Mutating an antibody Fv against the RutC family protein YjgH

The starting design is an antibody Fv whose heavy and light chain loops sit on a mostly helical patch of YjgH. All structures here are computer models, and every effect on binding is predicted from them, not measured.

Starting design: VH: QITLKESGPTLVKPTQTLTLTCTVSGFSLTKYDVNWIRQPPGKALEWLGVILPSDLKAYNAAFMSRLTITKDNSKNQVVLTMNNMDPVDTATYYCARENHEDGEYYFDYWGQGTLVTVSS VL: DIQMTQSPSSLSASVGDRVTITCKASQDVMRFVAWYQQKPGKAPKLLIYDTKNRNTGVPDRFSGSGYGTDFTFTISSLQPEDIATYFCQQYFFTPTTFGQGTKLEIK

Target: MKRAHIPPDIRAPFARYSHAVEIPAGHRLLFASGQLGIAADDRIPTDIEGQTTLCFENVKAILASAGMTMQDVVRINSYVTDRVHLPGYMRVRDGFISEPAPASTLMIVSGFAREDFLVEVEVVAAAP

Folding the sequences together gives this model.
Amino acid sequence: MKRAHIPPDIRAPFARYSHAVEIPAGHRLLFASGQLGIAADDRIPTDIEGQTTLCFENVKAILASAGMTMQDVVRINSYVTDRVHLPGYMRVRDGFISEPAPASTLMIVSGFAREDFLVEVEVVAAAP
Amino acid sequence: QITLKESGPTLVKPTQTLTLTCTVSGFSLTKYDVNWIRQPPGKALEWLGVILPSDLKAYNAAFMSRLTITKDNSKNQVVLTMNNMDPVDTATYYCARENHEDGEYYFDYWGQGTLVTVSS
Amino acid sequence: DIQMTQSPSSLSASVGDRVTITCKASQDVMRFVAWYQQKPGKAPKLLIYDTKNRNTGVPDRFSGSGYGTDFTFTISSLQPEDIATYFCQQYFFTPTTFGQGTKLEIK
Repeated sequence: MKRAHIPPDIRAPFARYSHAVEIPAGHRLLFASGQLGIAADDRIPTDIEGQTTLCFENVKAILASAGMTMQDVVRINSYVTDRVHLPGYMRVRDGFISEPAPASTLMIVSGFAREDFLVEVEVVAAAP
Repeated sequence: QITLKESGPTLVKPTQTLTLTCTVSGFSLTKYDVNWIRQPPGKALEWLGVILPSDLKAYNAAFMSRLTITKDNSKNQVVLTMNNMDPVDTATYYCARENHEDGEYYFDYWGQGTLVTVSS
Repeated sequence: DIQMTQSPSSLSASVGDRVTITCKASQDVMRFVAWYQQKPGKAPKLLIYDTKNRNTGVPDRFSGSGYGTDFTFTISSLQPEDIATYFCQQYFFTPTTFGQGTKLEIK
């Protein structure tokens, strides 16, 4: 079983993330490519909630192809193009994640290859 | 004109299930988030949960075990179901619209609210 | 959950006075704060969003400022119709949370 770590001598997490997630020996690892907010038919929602939903639905589909679920996610790296997107990104993200919460990094970036994209999400997952 | 209106029972006995319906007009549930917020008499507002255009839901952890939010886009209705009501759940219940474009995650339009009293 | 602590809890002022209400967040919420007016028996009304932006139709006498954990709401020249309870909201963290309110009365 994966184990979350929250060292007592550093600031406690202020959102749904863990300071670390430790994976037991013998687990298989999945490294998913970053997912952008684009549907299979090339539709790109104009808003952060729509794009983030597509990112995580794509992540779910990738996990399912390996027999995994969001329960198996141990790390999320996230990139948004503007601070204005933070509440909407977090709203949608919190609807997909499971406890114990994954380790996380979020960065504000200047953009992606196409200007339509507002967000990108990449995950690492682990399962027995 | 944008409107939201809460409807349902105003009196509920302890342990019963509350069902409230929010009927919206002037905007599409396929484009806007709808939230449920309550206000106990003389106390601060408490956020209960939200349903997104995509049907994704987020709930306040304090209520998550007994709370369900659903919607029907074609009927312009959002439904709150809250199990196992207790006298401490006596409050005015509001539905409110939240715009998720341009980082606007505050409540720009509210229903009039409905007072729900929980007593034996 | 993030606690939003308002000061003062109640306040009495004269028409024309400058009124200031503060709100402190228990953690950094950046600029993601809104302010509401609520009259007795009525739903809240949005006045300020994103810390400082007035909602459509809100008079210029209402303003907001702050960043991080310390936020201020100001009525520059109090009017008789401003009798209400005022409260803040943070919307950076889930659950979104509200201040306890400041009851404003006119002398």

Binder residues carry H: or L: for the heavy or light chain, and target residues have no prefix. Numbering is sequential along each chain.

H:Asp33 and H:Glu98 form salt bridges with Arg91, H:His100 hydrogen-bonds to Asp47, and H:Leu56 rests against Val92, Gly95 and Phe96. H:Tyr105, L:Phe32 and L:Phe92 gather around Leu86 and Pro87. Each candidate is compared with the parent sequence, the best design up to that point.

Q: What does L:Y91L do in CDR-L3?

A: It is predicted to stabilize the complex and is kept. Leucine, like tyrosine, only grazes Pro87, so the benefit may be indirect. H:Tyr105 gains a hydrogen bond to the Gly88 backbone and L:Phe92 reaches Pro87, although some packing elsewhere is lost.

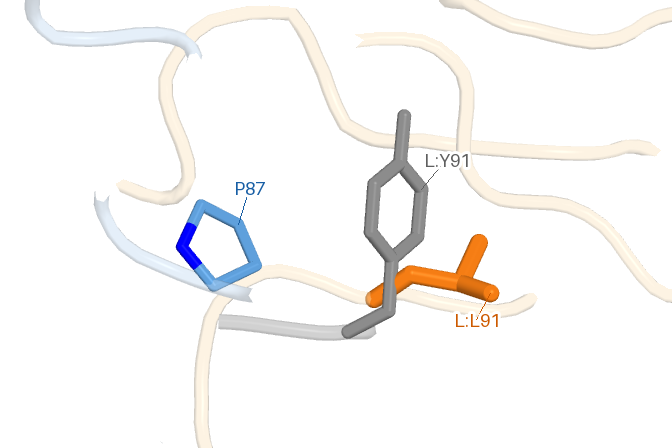
L:Y91L beside Pro87, with the old side chain gray, the new one orange and the target blue. In every panel, a dashed line is a polar contact in that particular model; the text counts only contacts that most of the models share.

Q: How does H:E98R in CDR-H3 fare?

A: It ranks far lower and is dropped. The candidate cannot be placed reliably on the target, so its contacts are unknown. Glutamate forms a salt bridge with Arg91, and arginine probably turns that attraction into repulsion.

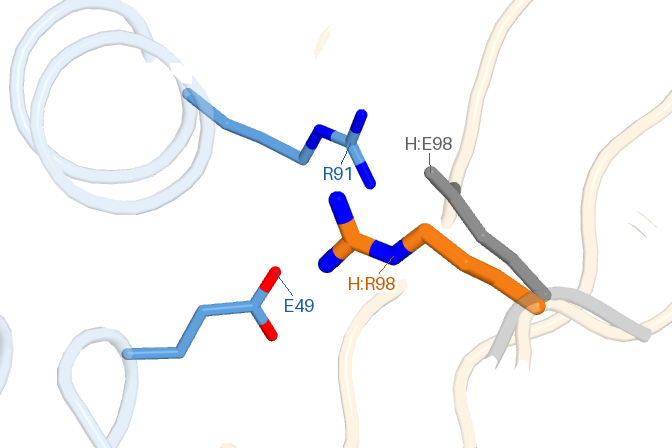
H:E98R overlaid on the parent sequence's pose, near Glu49 and Arg91.

Q: What follows from H:G103D in CDR-H3?

A: The result is a predicted gain, and the mutation is carried forward. Glycine scarcely reaches Val84, whereas aspartate lies against Val84 and His85 and hydrogen-bonds to the histidine. This apparently outweighs the loss of a hydrogen bond from H:His100 to Glu49 and of H:Tyr105 packing against Gly88.

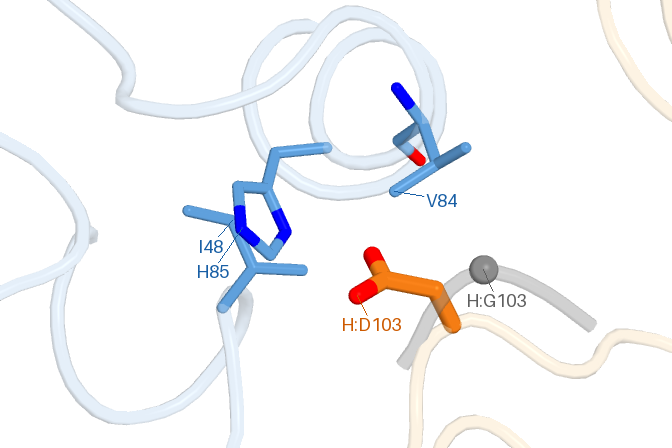
H:G103D with Ile48, Val84 and His85.

Q: Does H:F107L in CDR-H3 alter the ranking?

A: It ranks about level, and the parent sequence stays. Neither side chain keeps a lasting contact with YjgH, which may be why the ring is not missed.

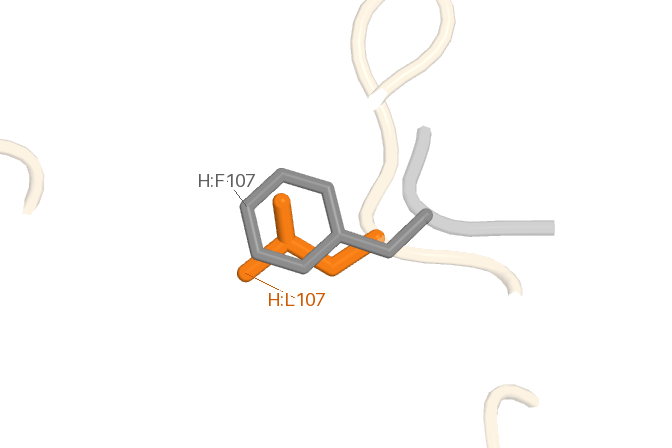
H:F107L, with no target residue close enough to show.

Q: What is the effect of H:K31D in CDR-H1?

A: Predicted stability is essentially unchanged, and the mutation is not adopted. The charge reverses, but neither lysine nor aspartate consistently engages the target.

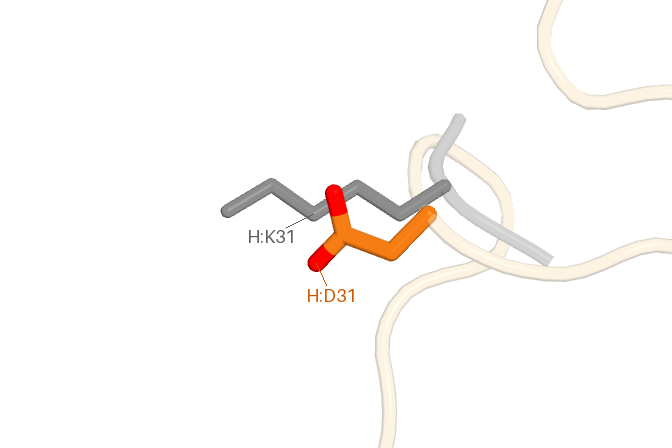
H:K31D, with no target residue in range.

Q: How do H:E101K and H:D103L in CDR-H3 fare with L:F32L in CDR-L1?

A: They bring a large predicted loss and are discarded. H:Leu103 still meets Val84 and His85 but cannot make aspartate's hydrogen bond. L:Leu32 merely brushes Pro87, where phenylalanine covers both Val84 and Pro87. Position H:101 stays off the target, while H:His100 loses its bond to Asp47. The cost cannot be assigned to any one mutation.

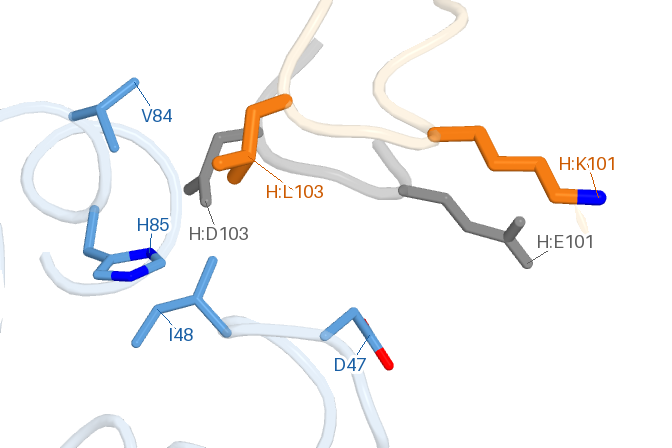
H:D103L and H:E101K with Asp47, Ile48, Val84 and His85.

Q: What about H:A58V in CDR-H2, H:N99E in CDR-H3 and L:T96S in CDR-L3?

A: This candidate ranks higher and becomes the parent sequence. H:Val58 settles against Arg91, which alanine hardly reaches, while the other mutated positions make no lasting target contact before or after. L:Met30 picks up Val84, and H:Leu52 leaves Arg91. Valine's extra nonpolar bulk is a plausible contributor, but its effect is not isolated.

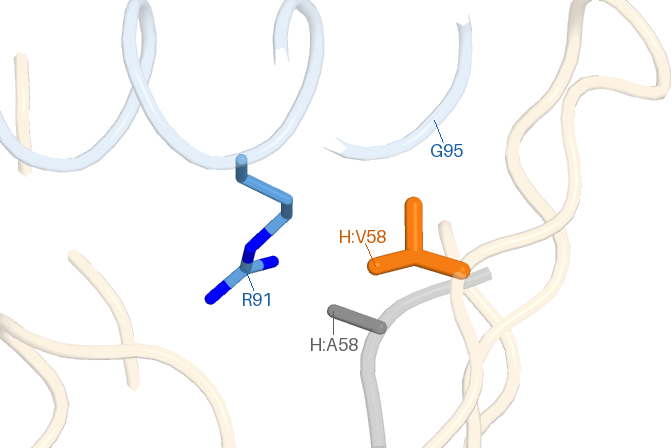
H:A58V with Arg91 and Gly95.

Q: What does H:V58N do at that CDR-H2 position?

A: It is predicted to destabilize the complex, so valine stays. Asparagine trades packing against Arg91 for a hydrogen bond to its backbone, and H:Leu52 returns to that arginine. The bond may not repay the cost of taking a polar amide out of water.

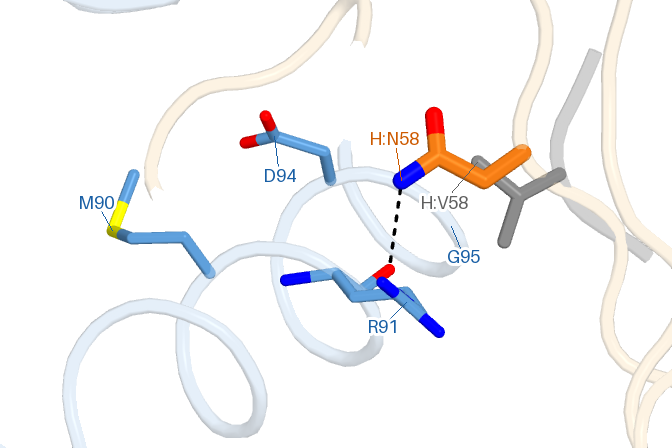
H:V58N among Met90, Arg91, Asp94 and Gly95.

Q: Where does H:L52Y in CDR-H2 rank when joined by H:D103S and H:Y105P in CDR-H3?

A: The combination ranks lower and is set aside. H:Tyr52 keeps leucine's contact with Glu49, adds Val92 and hydrogen-bonds to Arg91. H:Ser103 retains the bond to His85 but no longer packs against it. H:Pro105 still meets Pro87 but lacks tyrosine's bond to the Gly88 backbone, and H:His100 releases Asp47. The CDR-H3 losses may outweigh the new tyrosine's contacts.

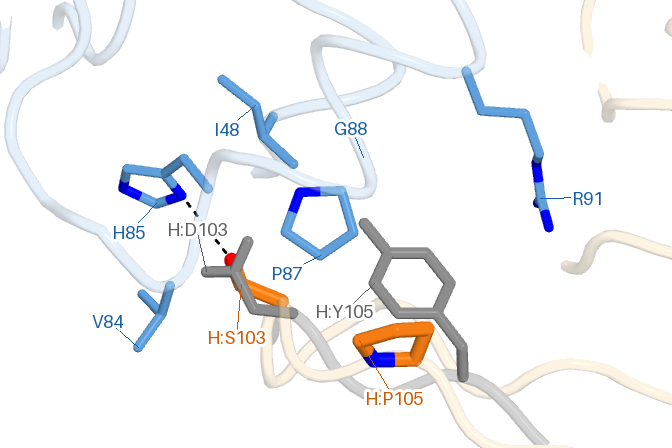
H:D103S and H:Y105P with Val84, His85, Pro87 and Gly88.

Q: What comes of combining H:D33N in CDR-H1, H:H100T in CDR-H3 and L:N55Y in CDR-L2?

A: The ranking hardly moves, and the parent sequence is retained. H:Asn33 gives up the Arg91 salt bridge, but replaces a like-charge encounter with Glu49 by a hydrogen bond. H:Thr100 stays against Glu49 without histidine's bonds to it and Asp47. Position L:55 remains out of contact. Gains and losses may roughly cancel.

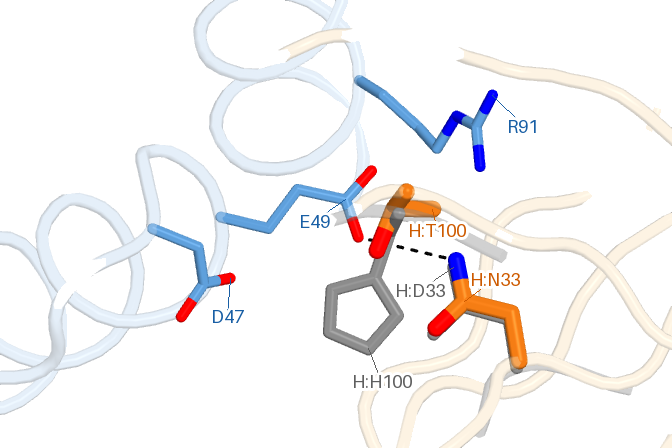
H:H100T and H:D33N with Asp47, Glu49 and Arg91.

Q: How does a candidate with H:D33R in CDR-H1, H:L56I in CDR-H2 and L:F32H in CDR-L1 compare?

A: It is predicted to destabilize the complex greatly and is rejected. H:Arg33 forms a salt bridge with Glu49, but puts positive charge beside Arg91, aspartate's former partner. H:Ile56 exchanges Val92 for Thr53, and L:His32 keeps Pro87 but loses Val84. Repulsion from Arg91 is a likely factor, though any of the mutations could contribute.

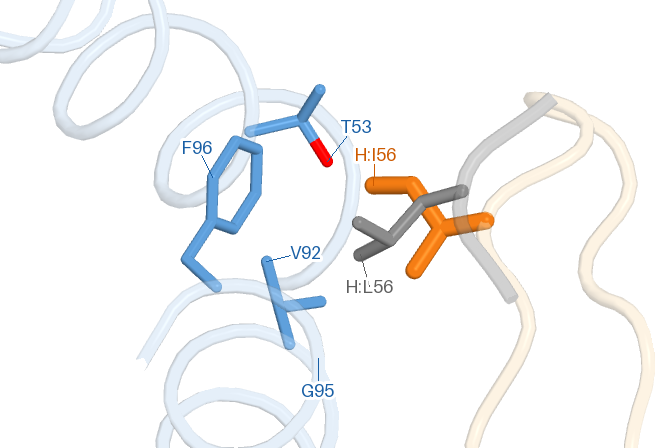
H:L56I with Thr53, Val92, Gly95 and Phe96.

Q: What happens with H:E98W in CDR-H3?

A: The predicted loss is large, so glutamate remains. Tryptophan lies against Arg91 and hydrogen-bonds to Glu49, but the salt bridge is gone, as is the packing of H:Val58 against Arg91 and H:Asp103 against His85. Taken with H:E98R, this suggests the position needs its negative charge, and perhaps has little room for bulk.

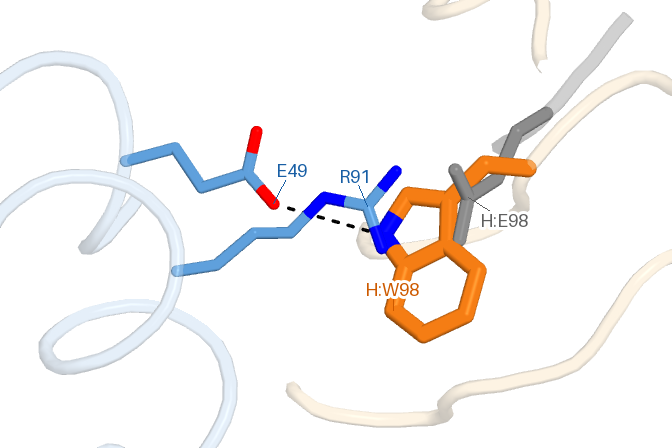
H:E98W with Glu49 and Arg91.

Q: What does L:F32L in CDR-L1 do alongside L:F92R and L:T94I in CDR-L3?

A: The candidate ranks much lower and is not kept. L:Leu32 loses Val84 and L:Arg92 loses Leu86, though both still meet Pro87. L:Ile94 makes fuller contact with Arg91 than threonine does. The phenylalanine rings probably cover this nonpolar patch better, but neither is replaced alone.

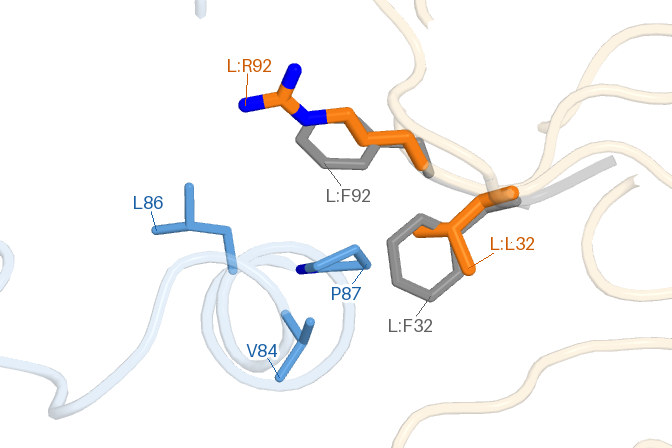
L:F92R and L:F32L with Val84, Leu86 and Pro87.

Q: How does L:T94R in CDR-L3 fare?

A: It gives a predicted loss, leaving the parent sequence in place. Threonine only skims Arg91 and Asp94, whereas arginine presses its positive charge against Arg91. The L:Leu91 backbone gains a hydrogen bond to Arg91, but H:Asp33 loses its salt bridge and H:Val58 its packing there. The added charge seems to unsettle this arrangement.

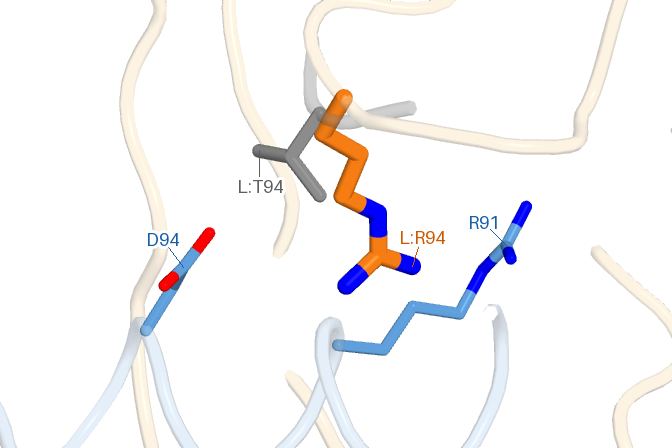
L:T94R with Arg91 and Asp94.

The best design overall carries H:A58V, H:N99E, H:G103D, L:Y91L and L:T96S. It ranks far higher than the start, and its interface is predicted with confidence.

Final design: VH: QITLKESGPTLVKPTQTLTLTCTVSGFSLTKYDVNWIRQPPGKALEWLGVILPSDLKVYNAAFMSRLTITKDNSKNQVVLTMNNMDPVDTATYYCAREEHEDDEYYFDYWGQGTLVTVSS VL: DIQMTQSPSSLSASVGDRVTITCKASQDVMRFVAWYQQKPGKAPKLLIYDTKNRNTGVPDRFSGSGYGTDFTFTISSLQPEDIATYFCQQLFFTPSTFGQGTKLEIK

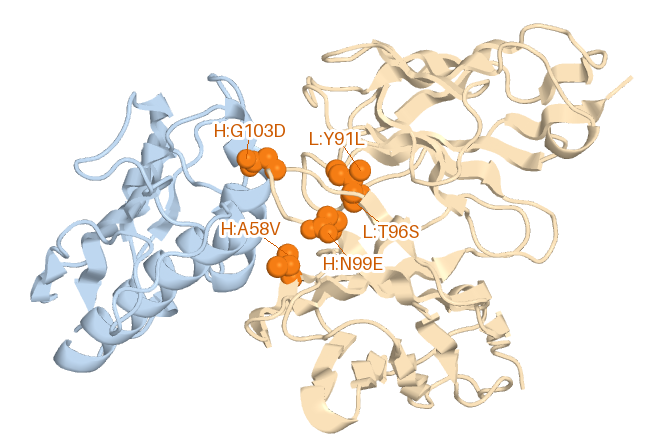
The final complex, with YjgH pale blue, the binder pale orange and the mutated side chains as orange spheres.

The predictions favor a binder built around the target's Arg91, with glutamate at H:98 for a salt bridge and a compact nonpolar side chain such as valine at H:58. H:Asp33 also pairs with Arg91 but sits near Glu49, and neutral asparagine appears tolerable there in combination.

Along Val84 to Gly88, the favored design combines hydrogen bonds from H:Asp103 and H:Tyr105 with aromatic cover from L:Phe32 and L:Phe92, and leucine is preferred to tyrosine at L:91. H:Leu56 supplies nonpolar contact around Val92 and Phe96. Support for that leucine and the aromatic residues is less direct, since they change only in groups.

The predictions argue against positive charge beside Arg91, a polar amide at H:58, and combinations that thin the packing over Val84, Leu86 and Pro87.